# Nanobody substitutions against an NlpE N-terminal domain-containing protein

Target, the NlpE N-terminal domain-containing protein from Usitatibacter palustris: MAFVTPFALAKAPADLEPLILGGFLCKENCFDEEYSFAKDDGERLFNTYTHSRPSISRARWTLEGDRLKVYEDDGKALRYDFRVVRATAKRLVLQQVDSNEPPVVLDRIVEKKKAAPAKQ

Starting binder, a nanobody numbered sequentially along its chain: DVQLVESGGGVVQPGGSLRLSCVASGYTVSTGAMGWYRQAPGKEREKVAHILASGSTWYADSAKGRFTISRDESKNTVYLQMNSLRPEDTAAYYCRALDYWTFRDYWGQGTLVTVSS

Predicted structure:
Amino acid sequence: MAFVTPFALAKAPADLEPLILGGFLCKENCFDEEYSFAKDDGERLFNTYTHSRPSISRARWTLEGDRLKVYEDDGKALRYDFRVVRATAKRLVLQQVDSNEPPVVLDRIVEKKKAAPAKQ
Amino acid sequence: DVQLVESGGGVVQPGGSLRLSCVASGYTVSTGAMGWYRQAPGKEREKVAHILASGSTWYADSAKGRFTISRDESKNTVYLQMNSLRPEDTAAYYCRALDYWTFRDYWGQGTLVTVSS
């Protein structure tokens, strides 16, 4: 059996969403340079960014356990289906489900844009 | 609150230069995408340049080779250096910041650039 990283197996399921939220820089095997998993008023939104043009989409994400899905704006078409292999304060590693492609590795943007704590 | 305040606009002759500044408060300029947009009278607002959290930059074709976007994290400021200005660059210029955590946009009030022939 392919070994999921030891850290992914130790993750607490209840804490995973806070480790998905935020902005990320591509480290390895990405399809864009920067990623955003956002949440505003309960709506979970996804977007990616590149130097060639901004990509503004209303793609949506869901998280059930370690399964992270991204749907197109119509809410029907599945754009990505990931298993969260690793999520830490510094890194997010996403393996496409049923794929031989190497996992997407993302580095979290730290210094979360404020001195102000959580606004919620 | 996020506030963006532009400055540095003015009247300049064709071929001249201006440097626009956008000072941010309540938003750290290196944690998301920031950009410059412009709107000439009677025209749609258009994107001129952006700088991503990583520092990667993009320019519209009308700006390439003449304009440079940059930032100074110590002053929490984003700049647009505009060289070789042309009458068609006459517009109100706006700074935009995108929050990667909420997808909310923030805009400044704009600074006017007039290139008189």
């Amino acid at each position: 059996m392919a070994f999921v990283t030891p850290f992914a197996l130790a993750k607490a399921p209840a804490d995973l969403e806070p480790l998905i939220l935020g902005g990320f820089l591509c480290k390895e095997n990405c399809f864009d340079e920067e990623y955003s998993f956002a949440k505003d008023d309960g709506e979970r939104l996804f977007n990616t960014y590149t130097h060639s043009r901004p990509s503004i989409s209303r793609a949506r994400w869901t998280l059930e356990g370690d399964r992270l899905k991204v749907y197109e704006d119509d809410g029907k078409a599945l754009r990505y289906d990931f298993r969260v292999v690793r999520a830490t304060a510094k890194r997010l590693v996403l393996q496409q489900v049923d794929s031989n492609e190497p996992p997407v590795v993302l580095d979290r943007i730290v210094e979360k844009k404020k001195a102000a704590p959580a606004k919620q | 609150d996020v506030q963006l305040v532009e400055s540095g606009g003015g009247v300049v002759q064709p071929g001249g230069s201006l440097r626009l500044s956008c000072v941010a408060s309540g938003y750290t300029v290196s944690t998301g995408a920031m950009g410059w947009y412009r709107q000439a009278p009677g025209k749609e607002r258009e994107k001129v340049a952006h700088i991503l959290a990583s520092g990667s930059t993009w320019y519209a074709d009308s700006a390439k080779g003449r304009f440079t976007i940059s930032r100074d994290e110590s002053k929490n400021t984003v700049y647009l250096q505009m060289n070789s200005l042309r009458p068609e660059d006459t517009a109100a210029y706006y700074c935009r910041a995108l929050d990667y955590w909420t997808f909310r946009d923030y805009w400044g009030q704009g600074t006017l650039v007039t290139v008189s022939s």

All structures and effects on binding were computed from models of the interface, not measured.

Mutant 1. Changing binder Tyr27 to Ile and Tyr100 to Ile merited a look, because it was predicted to impair binding severely. In the incumbent, here the starting binder, Tyr100 of CDR3 lay against target Gly23, Ser36, Tyr49 and Ile109, hydrogen-bonding to Glu34 and, through its backbone, to Ser36. Tyr27 of CDR1 made no steady contact. The mutant could not be placed reliably, plausibly because isoleucine lacks the ring and hydroxyl of Tyr100.

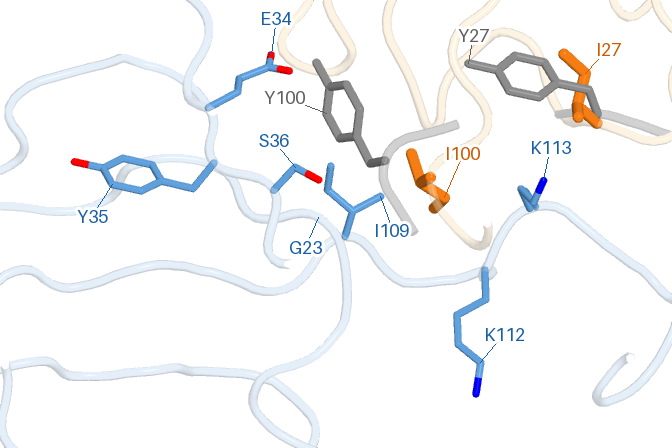
Tyr100 to Ile and Tyr27 to Ile overlaid on the incumbent's pose, with old side chains gray, new ones orange and target residues, including Glu34, Ser36 and Ile109, blue. In every panel, a dashed line is a polar contact in that particular model; some don't hold up in repeat predictions, and the text doesn't count them.

Mutant 2. Within the binder, Ser54 to Arg, Ser56 to Ala, Thr102 to Asn and Phe103 to Ile greatly decreased predicted affinity. The CDR2 serines had hydrogen-bonded to target Glu34 and Glu33, while Thr102 met target Asp40 and Phe103 covered a patch including target Ala38 and Leu45. No dependable complex emerged. Losing small hydroxyl groups suited to the glutamates may have contributed.

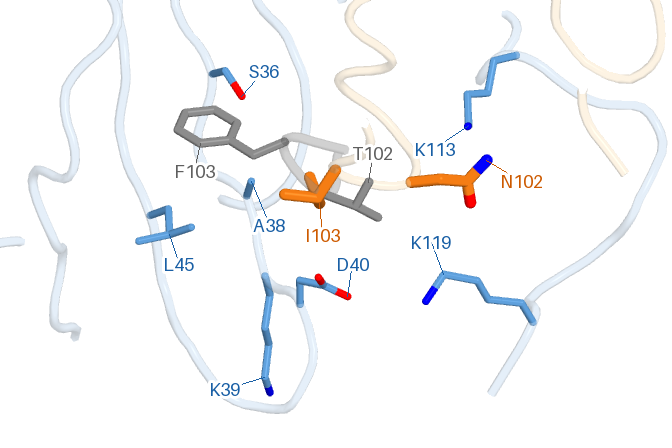
Phe103 to Ile and Thr102 to Asn on the incumbent's pose, with target Ala38, Asp40 and Leu45.

Mutant 3. Thr31 to Asp, Leu52 to Lys, Ala53 to Tyr and Trp58 to Gln rendered the binder far less potent in the prediction, with no settled binding mode. Leu52 had nestled against target Glu34, Tyr49 and Thr50, the Ala53 backbone bonded to target Glu34, and Trp58 rested on target His51 and Ser52. Charge in Leu52's snug site may have been costly, as may an aspartate where Thr31 had touched target Glu111.

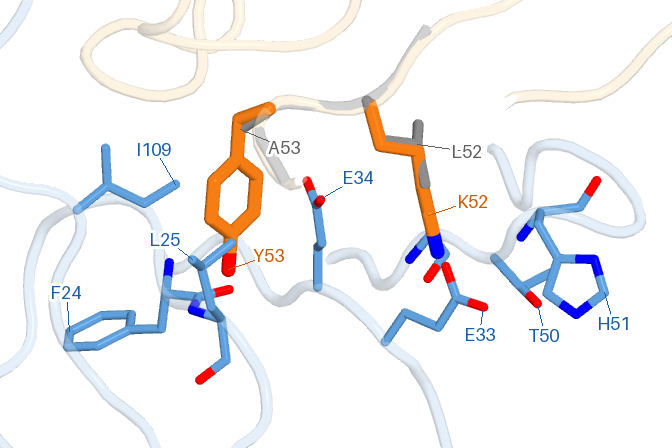
Leu52 to Lys and Ala53 to Tyr on the incumbent's pose, with target Glu34, Tyr49 and Thr50.

Mutant 4. Thr28 to Ser, Ala53 to Gly, Ser56 to Ala and Tyr100 to Ala were, as a set, computed to be strongly unfavorable, and the binder's position became uncertain. Thr28 had no lasting contact to lose. The likelier causes were the gap left by the Tyr100 ring and the missing hydroxyls that had engaged target Glu33 and Glu34.

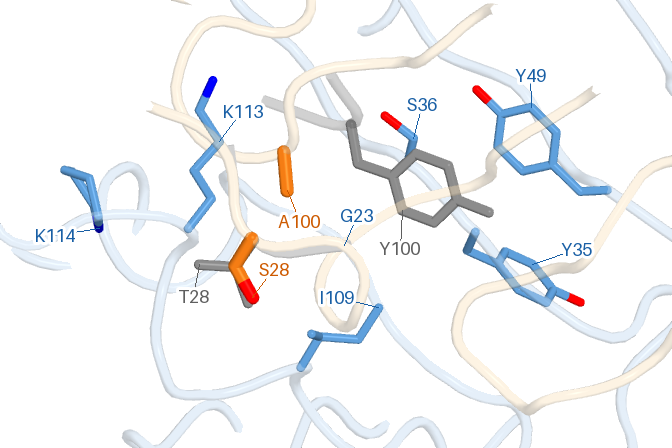
Tyr100 to Ala and Thr28 to Ser on the incumbent's pose, with target Gly23, Tyr49 and Ile109.

Mutant 5. Under Thr31 to Asn, Leu52 to Phe, Trp101 to Glu and Arg104 to Lys, predicted affinity moved sharply downward. Trp101 had leaned on target Gly22 and Ile109, its backbone paired with that of target Lys39, and Arg104 formed a salt bridge with target Asp40. No reliable complex was obtained. Lysine preserves the charge, so an acid on a nonpolar patch or extra bulk at binder position 52 seemed more suspect.

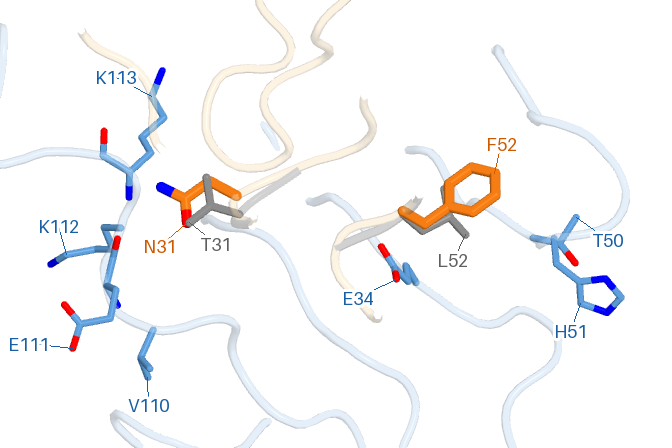
Leu52 to Phe and Thr31 to Asn on the incumbent's pose, with target Glu34, Thr50 and Glu111.

Mutant 6. The substitutions were Thr31 to Val, Leu52 to Phe, Asp99 to Gly and Phe103 to Ser, and the predicted hold on the target became much looser. Asp99 had not steadily touched the target, though glycine could make CDR3 floppier. The other positions all lay in the interface, and without a trustworthy placement their effects could not be separated.

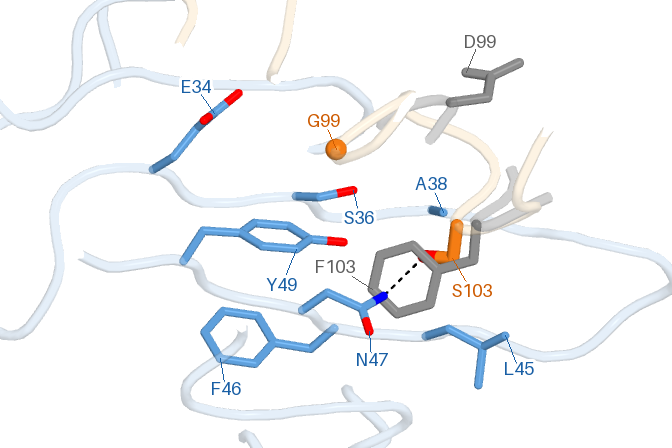
Phe103 to Ser and Asp99 to Gly, with target Ser36, Ala38, Leu45 and Asn47.

Mutant 7. Tyr27 to Val with Trp58 to Gln deserved a look, because it left predicted binding about where it was. Val27 grazed target Lys114, and Gln58 kept the contact with target His51 but not Ser52. Binder His50 gained contact with target Pro54, while the backbone bond from Trp101 to target Lys39 disappeared. Neither original aromatic side chain appeared essential, but the incumbent stayed.

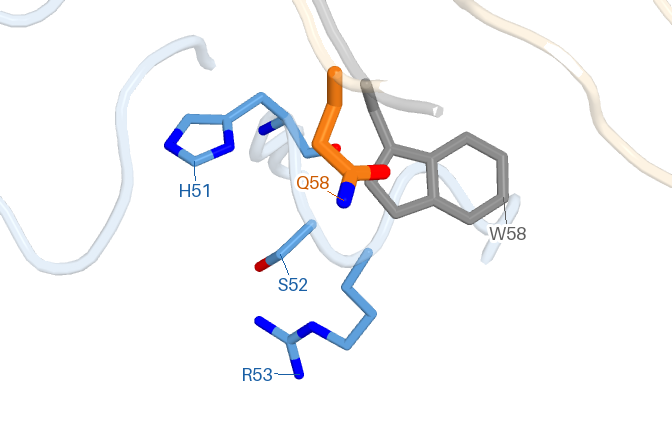
Trp58 to Gln, with target His51, Ser52 and Arg53.

Mutant 8. Making Ser54 to Asn, Tyr100 to Asp, Trp101 to Arg and Phe103 to Leu in the binder decreased its predicted affinity steeply. The aromatic CDR3 residues had spread across the target from Ile109 to Leu45, and the mutant found no clear seat. Asp100 was a plausible liability, putting negative charge where tyrosine had bonded to target Glu34.

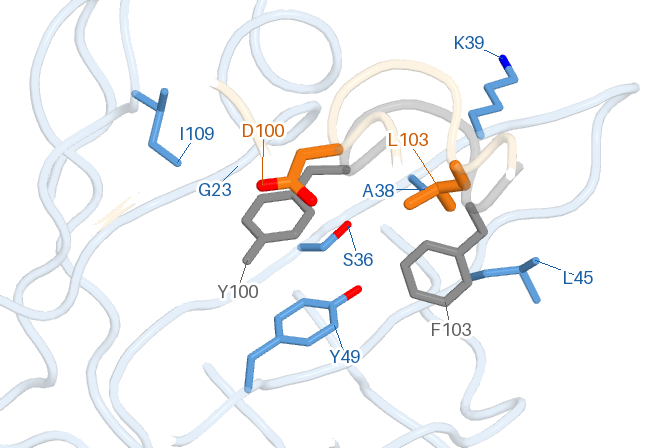
Tyr100 to Asp and Phe103 to Leu on the incumbent's pose, with target Ser36, Leu45 and Tyr49.

Mutant 9. Trp58 to Tyr, Leu98 to Val, Trp101 to Ser and Arg104 to Asn made the binder a much weaker predicted partner, with its placement unresolved. Leu98 had touched target Tyr49. Shortening it and Trp101 probably reduced nonpolar contact, and neutral asparagine could not replace the salt bridge to target Asp40.

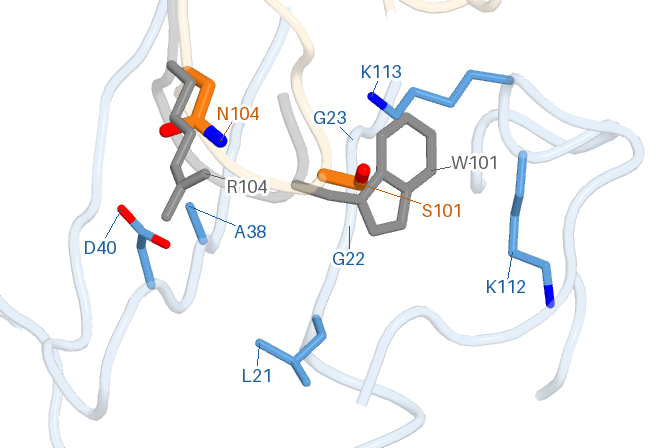
Trp101 to Ser and Arg104 to Asn on the incumbent's pose, with target Gly22 and Asp40.

Mutant 10. For Leu52 to Arg with Thr57 to Pro, the computed effect was highly unfavorable, and no convincing complex formed. Thr57 had only brushed target His51, but proline could distort the CDR2 backbone. Arginine, despite the nearby target Glu34, may have been too long and polar for leucine's place against target Tyr49.

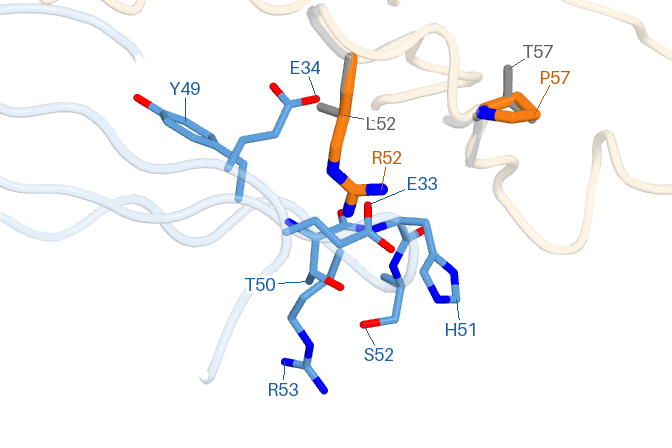
Leu52 to Arg and Thr57 to Pro on the incumbent's pose, with target Glu34, Tyr49 and His51.

Mutant 11. With Thr28 to Trp and Ala33 to Pro, predicted affinity moved upward. Neither CDR1 position had made steady contact before. Trp28 now lay against target Lys112 and Ala115, and Pro33 against target Tyr49, a good match since proline rings stack well on aromatics. Binder Trp101 also reached target Glu111, while Phe103 left target Ser36, Ala38 and Phe46. Either substitution could have supplied the gain, and both passed into the new incumbent.

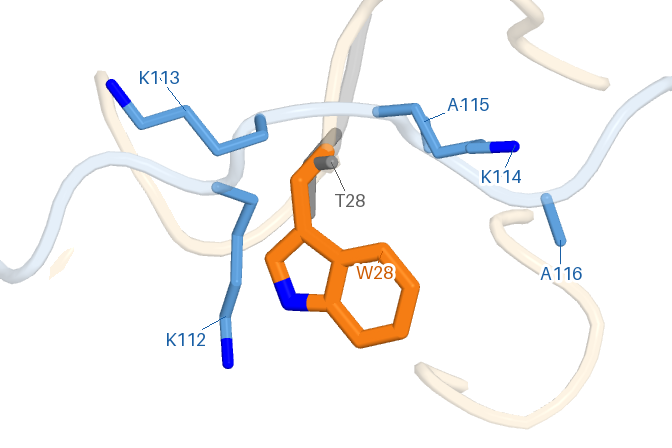
Thr28 to Trp, with target residues Lys112 through Ala116.

Mutant 12. Trp28 went to Thr and Trp101 to Leu, and the modelled grip on the target was far looser. The tryptophans had covered target Lys112 and Ala115, and target Gly22, Ile109 and Glu111, respectively. The mutant could not be positioned with confidence, perhaps because nothing else made up for the lost surface.

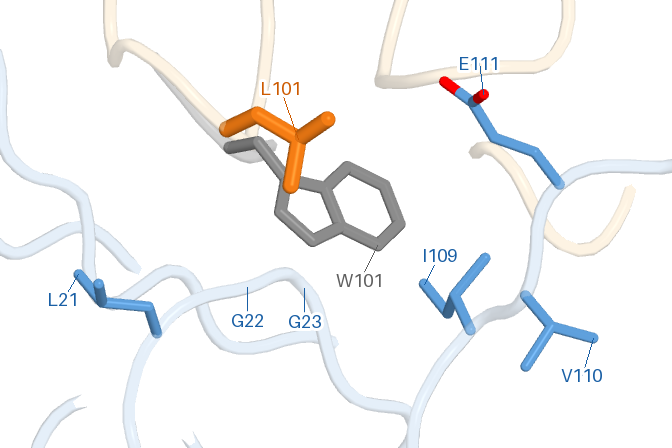
Trp101 to Leu, with target Leu21, Gly22, Ile109 and Glu111.

Mutant 13. Tyr27 to Trp, Pro33 to Gly, Leu52 to Ile and Arg96 to Tyr warranted a look, because together they badly impaired predicted binding. The binder shifted on the target. Gly33 gave up target Tyr49, and Ile52 traded target Tyr49 and Thr50 for Leu25. Trp27 made no steady contact, and Tyr96 only skimmed target Tyr49. The backbone bonds from Ala53 and Ser54 to target Glu34 were lost, suggesting that packing around target Tyr49 helped align CDR2.

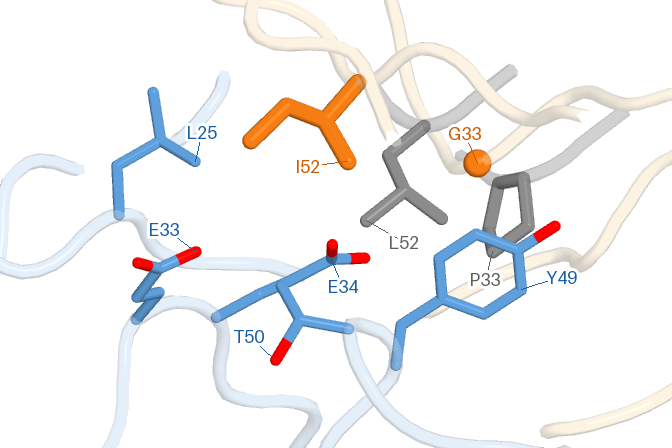
Leu52 to Ile and Pro33 to Gly, with target Leu25, Glu34 and Tyr49.

Mutant 14. In the binder, Trp28 to Thr and Leu98 to Tyr lowered predicted affinity substantially. Thr28 exchanged the tryptophan's contacts for a hydrogen bond to the target Lys113 backbone, and Tyr98 stayed on target Tyr49 while bonding to target Asn47. However, Trp101 lost its backbone bond to target Lys39, and Thr102 and Arg104 stopped packing against target Asp40. The larger Tyr98 may have displaced that end of CDR3.

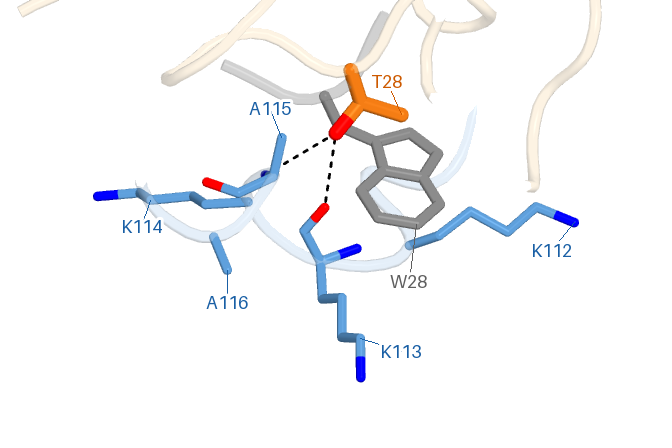
Trp28 to Thr, with target Lys112, Lys113 and Ala115.

Mutant 15. Ser56 to Gln and Tyr100 to Gln left the binder far less potent in the model, with no well-defined complex. The original residues had hydrogen-bonded to target Glu33 and Glu34, respectively. Glutamine can also donate such bonds, so the loss suggested that the serine's short reach or the tyrosine's flat ring mattered too.

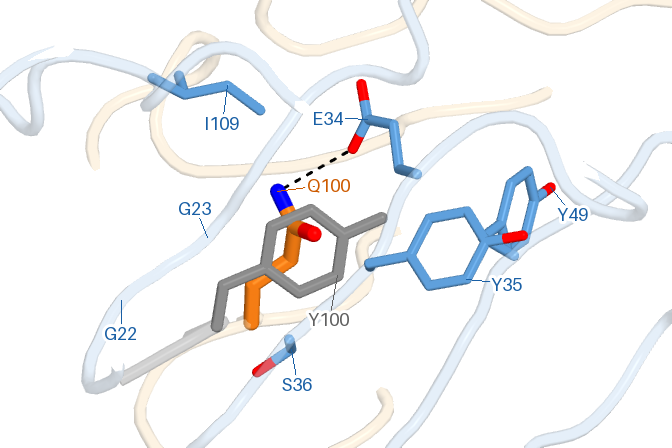
Tyr100 to Gln, with target Gly23, Glu34, Ser36 and Tyr49.

Mutant 16. Gly26 to Lys, Arg96 to Pro, Tyr100 to Glu and Phe103 to Trp were predicted to be very unfavorable together, and the binding mode was uncertain. Gly26 and Arg96 had made little or no contact, and Phe103 touched target Leu45 and Asn47. Glu100 could have repelled target Glu34, and Pro96 could have disturbed the base of CDR3.

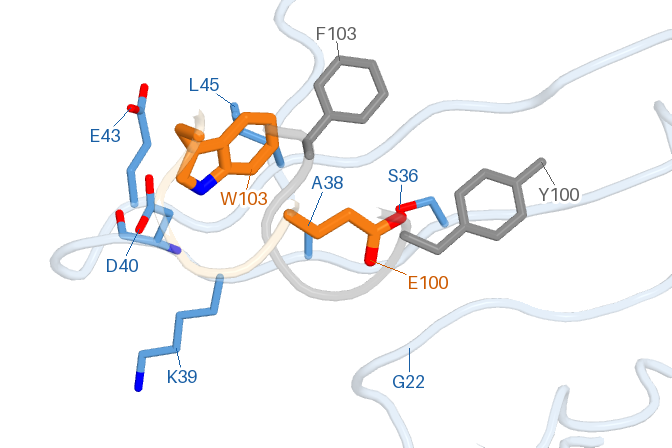
Tyr100 to Glu and Phe103 to Trp on the incumbent's pose, with target Ser36, Ala38 and Leu45.

Mutant 17. Under Trp28 to Thr, Leu98 to His, Trp101 to Leu and Phe103 to Gly, modelled affinity rose. Thr28 now hydrogen-bonded to target Glu111, and His98 kept the contact with target Tyr49. Leu101 settled against target Leu21 while retaining the backbone bond to target Lys39. Gly103 gave up target Leu45 and Asn47, merely brushing Ala38. Thr28 and Leu101 without the others had fared badly in mutant 12, so His98, Gly103 or both made the difference, perhaps by letting CDR3 sit more comfortably. This mutant became the incumbent.

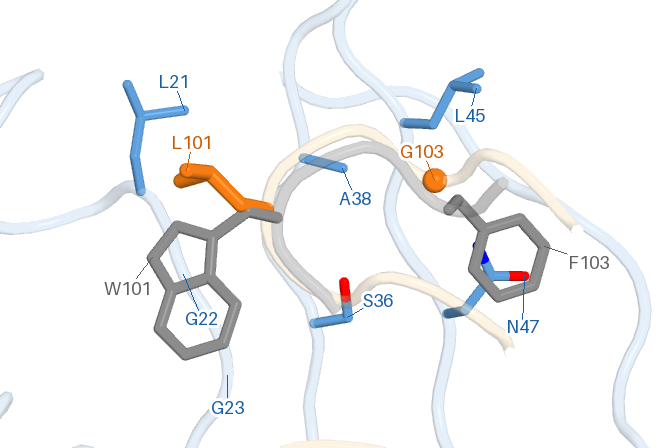
Trp101 to Leu and Phe103 to Gly, with target Leu21, Ala38, Leu45 and Asn47.

Mutant 18. The changes were Leu52 to Phe, Ser54 to Thr, Trp58 to Phe and Tyr100 to Gly, and the predicted hold slackened greatly. Trp58 had lined the target loop from His51 to Pro54, and the other positions all contacted target Glu34. No credible placement remained. Removing the whole Tyr100 side chain was a likely contributor.

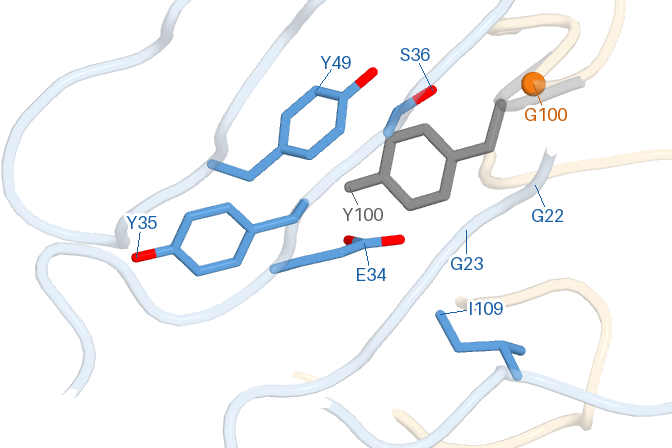
Tyr100 to Gly, with target Gly23, Glu34, Tyr49 and Ile109.

Mutant 19. Leu52 to Phe with Leu101 to Glu was worth a look, because it was predicted to impair binding heavily. Phe52 kept target Tyr49 but left Glu34 and Thr50 for His51 and Pro54, and binder Ser54 and Ser56 gained bonds to target His51. Glu101 kept the backbone bond to target Lys39 but moved from Leu21 to Gly22, and Thr28 lost target Glu111. The bulkier ring may have pushed CDR2 out of place, and glutamate probably suited the nonpolar patch poorly.

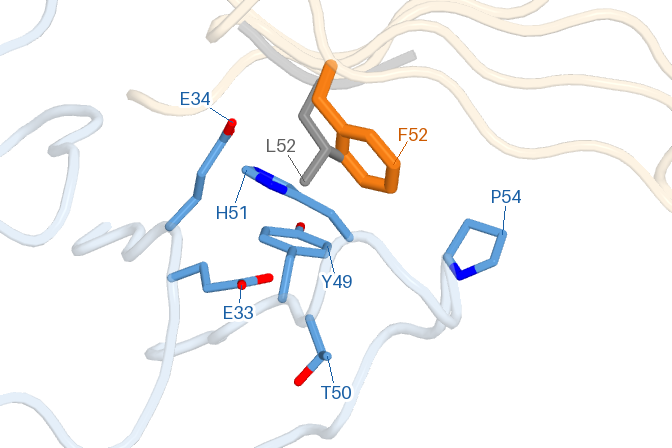
Leu52 to Phe, with target Glu34, Tyr49, His51 and Pro54.

The best design overall was mutant 17: DVQLVESGGGVVQPGGSLRLSCVASGYTVSTGPMGWYRQAPGKEREKVAHILASGSTWYADSAKGRFTISRDESKNTVYLQMNSLRPEDTAAYYCRAHDYLTGRDYWGQGTLVTVSS

It differed from the start by Ala33 to Pro, Leu98 to His, Trp101 to Leu and Phe103 to Gly, position 28 having returned to threonine. Its interface was modelled with confidence, and its predicted binding was far better than the starting binder's.

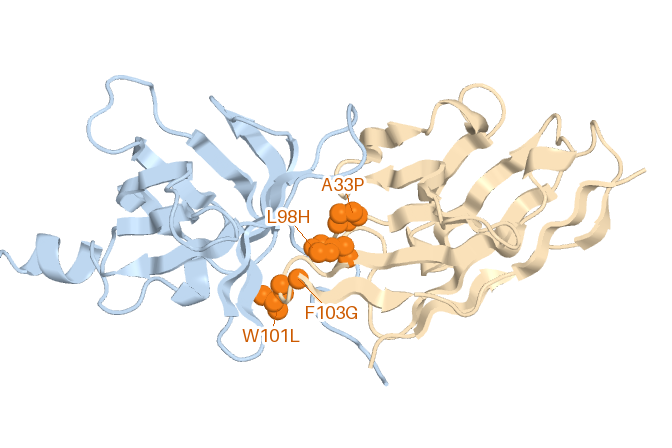
The final complex, with the target pale blue, the binder pale orange and the side chains that differ from the start as orange spheres.

The predictions favored a binder centered on the target strands carrying Glu33, Glu34, Ser36 and Tyr49. Binder Tyr100 supplied a ring and hydroxyl there, and Leu52 a medium-sized nonpolar side chain. Every mutant altering either fared far worse, though always with other substitutions present. The target glutamates paired well with small donors, namely Ser54, Ser56 and the Ala53 backbone, while the compact rings of Pro33 and His98 suited target Tyr49.

Around that core, the models favored a nonpolar residue at binder position 101 with its backbone bonded to target Lys39, Arg104 opposite target Asp40, and threonines at 28 and 31 against target Glu111. Binder Lys47, His50 and Trp58 met the target loop from Thr50 to Pro54, although glutamine was tolerated at 58. Phe103 was dispensable in the final combination. The predictions argued against charge at binder positions 52, 100 and 101, extra bulk at 52, and any loss of the tyrosine at 100.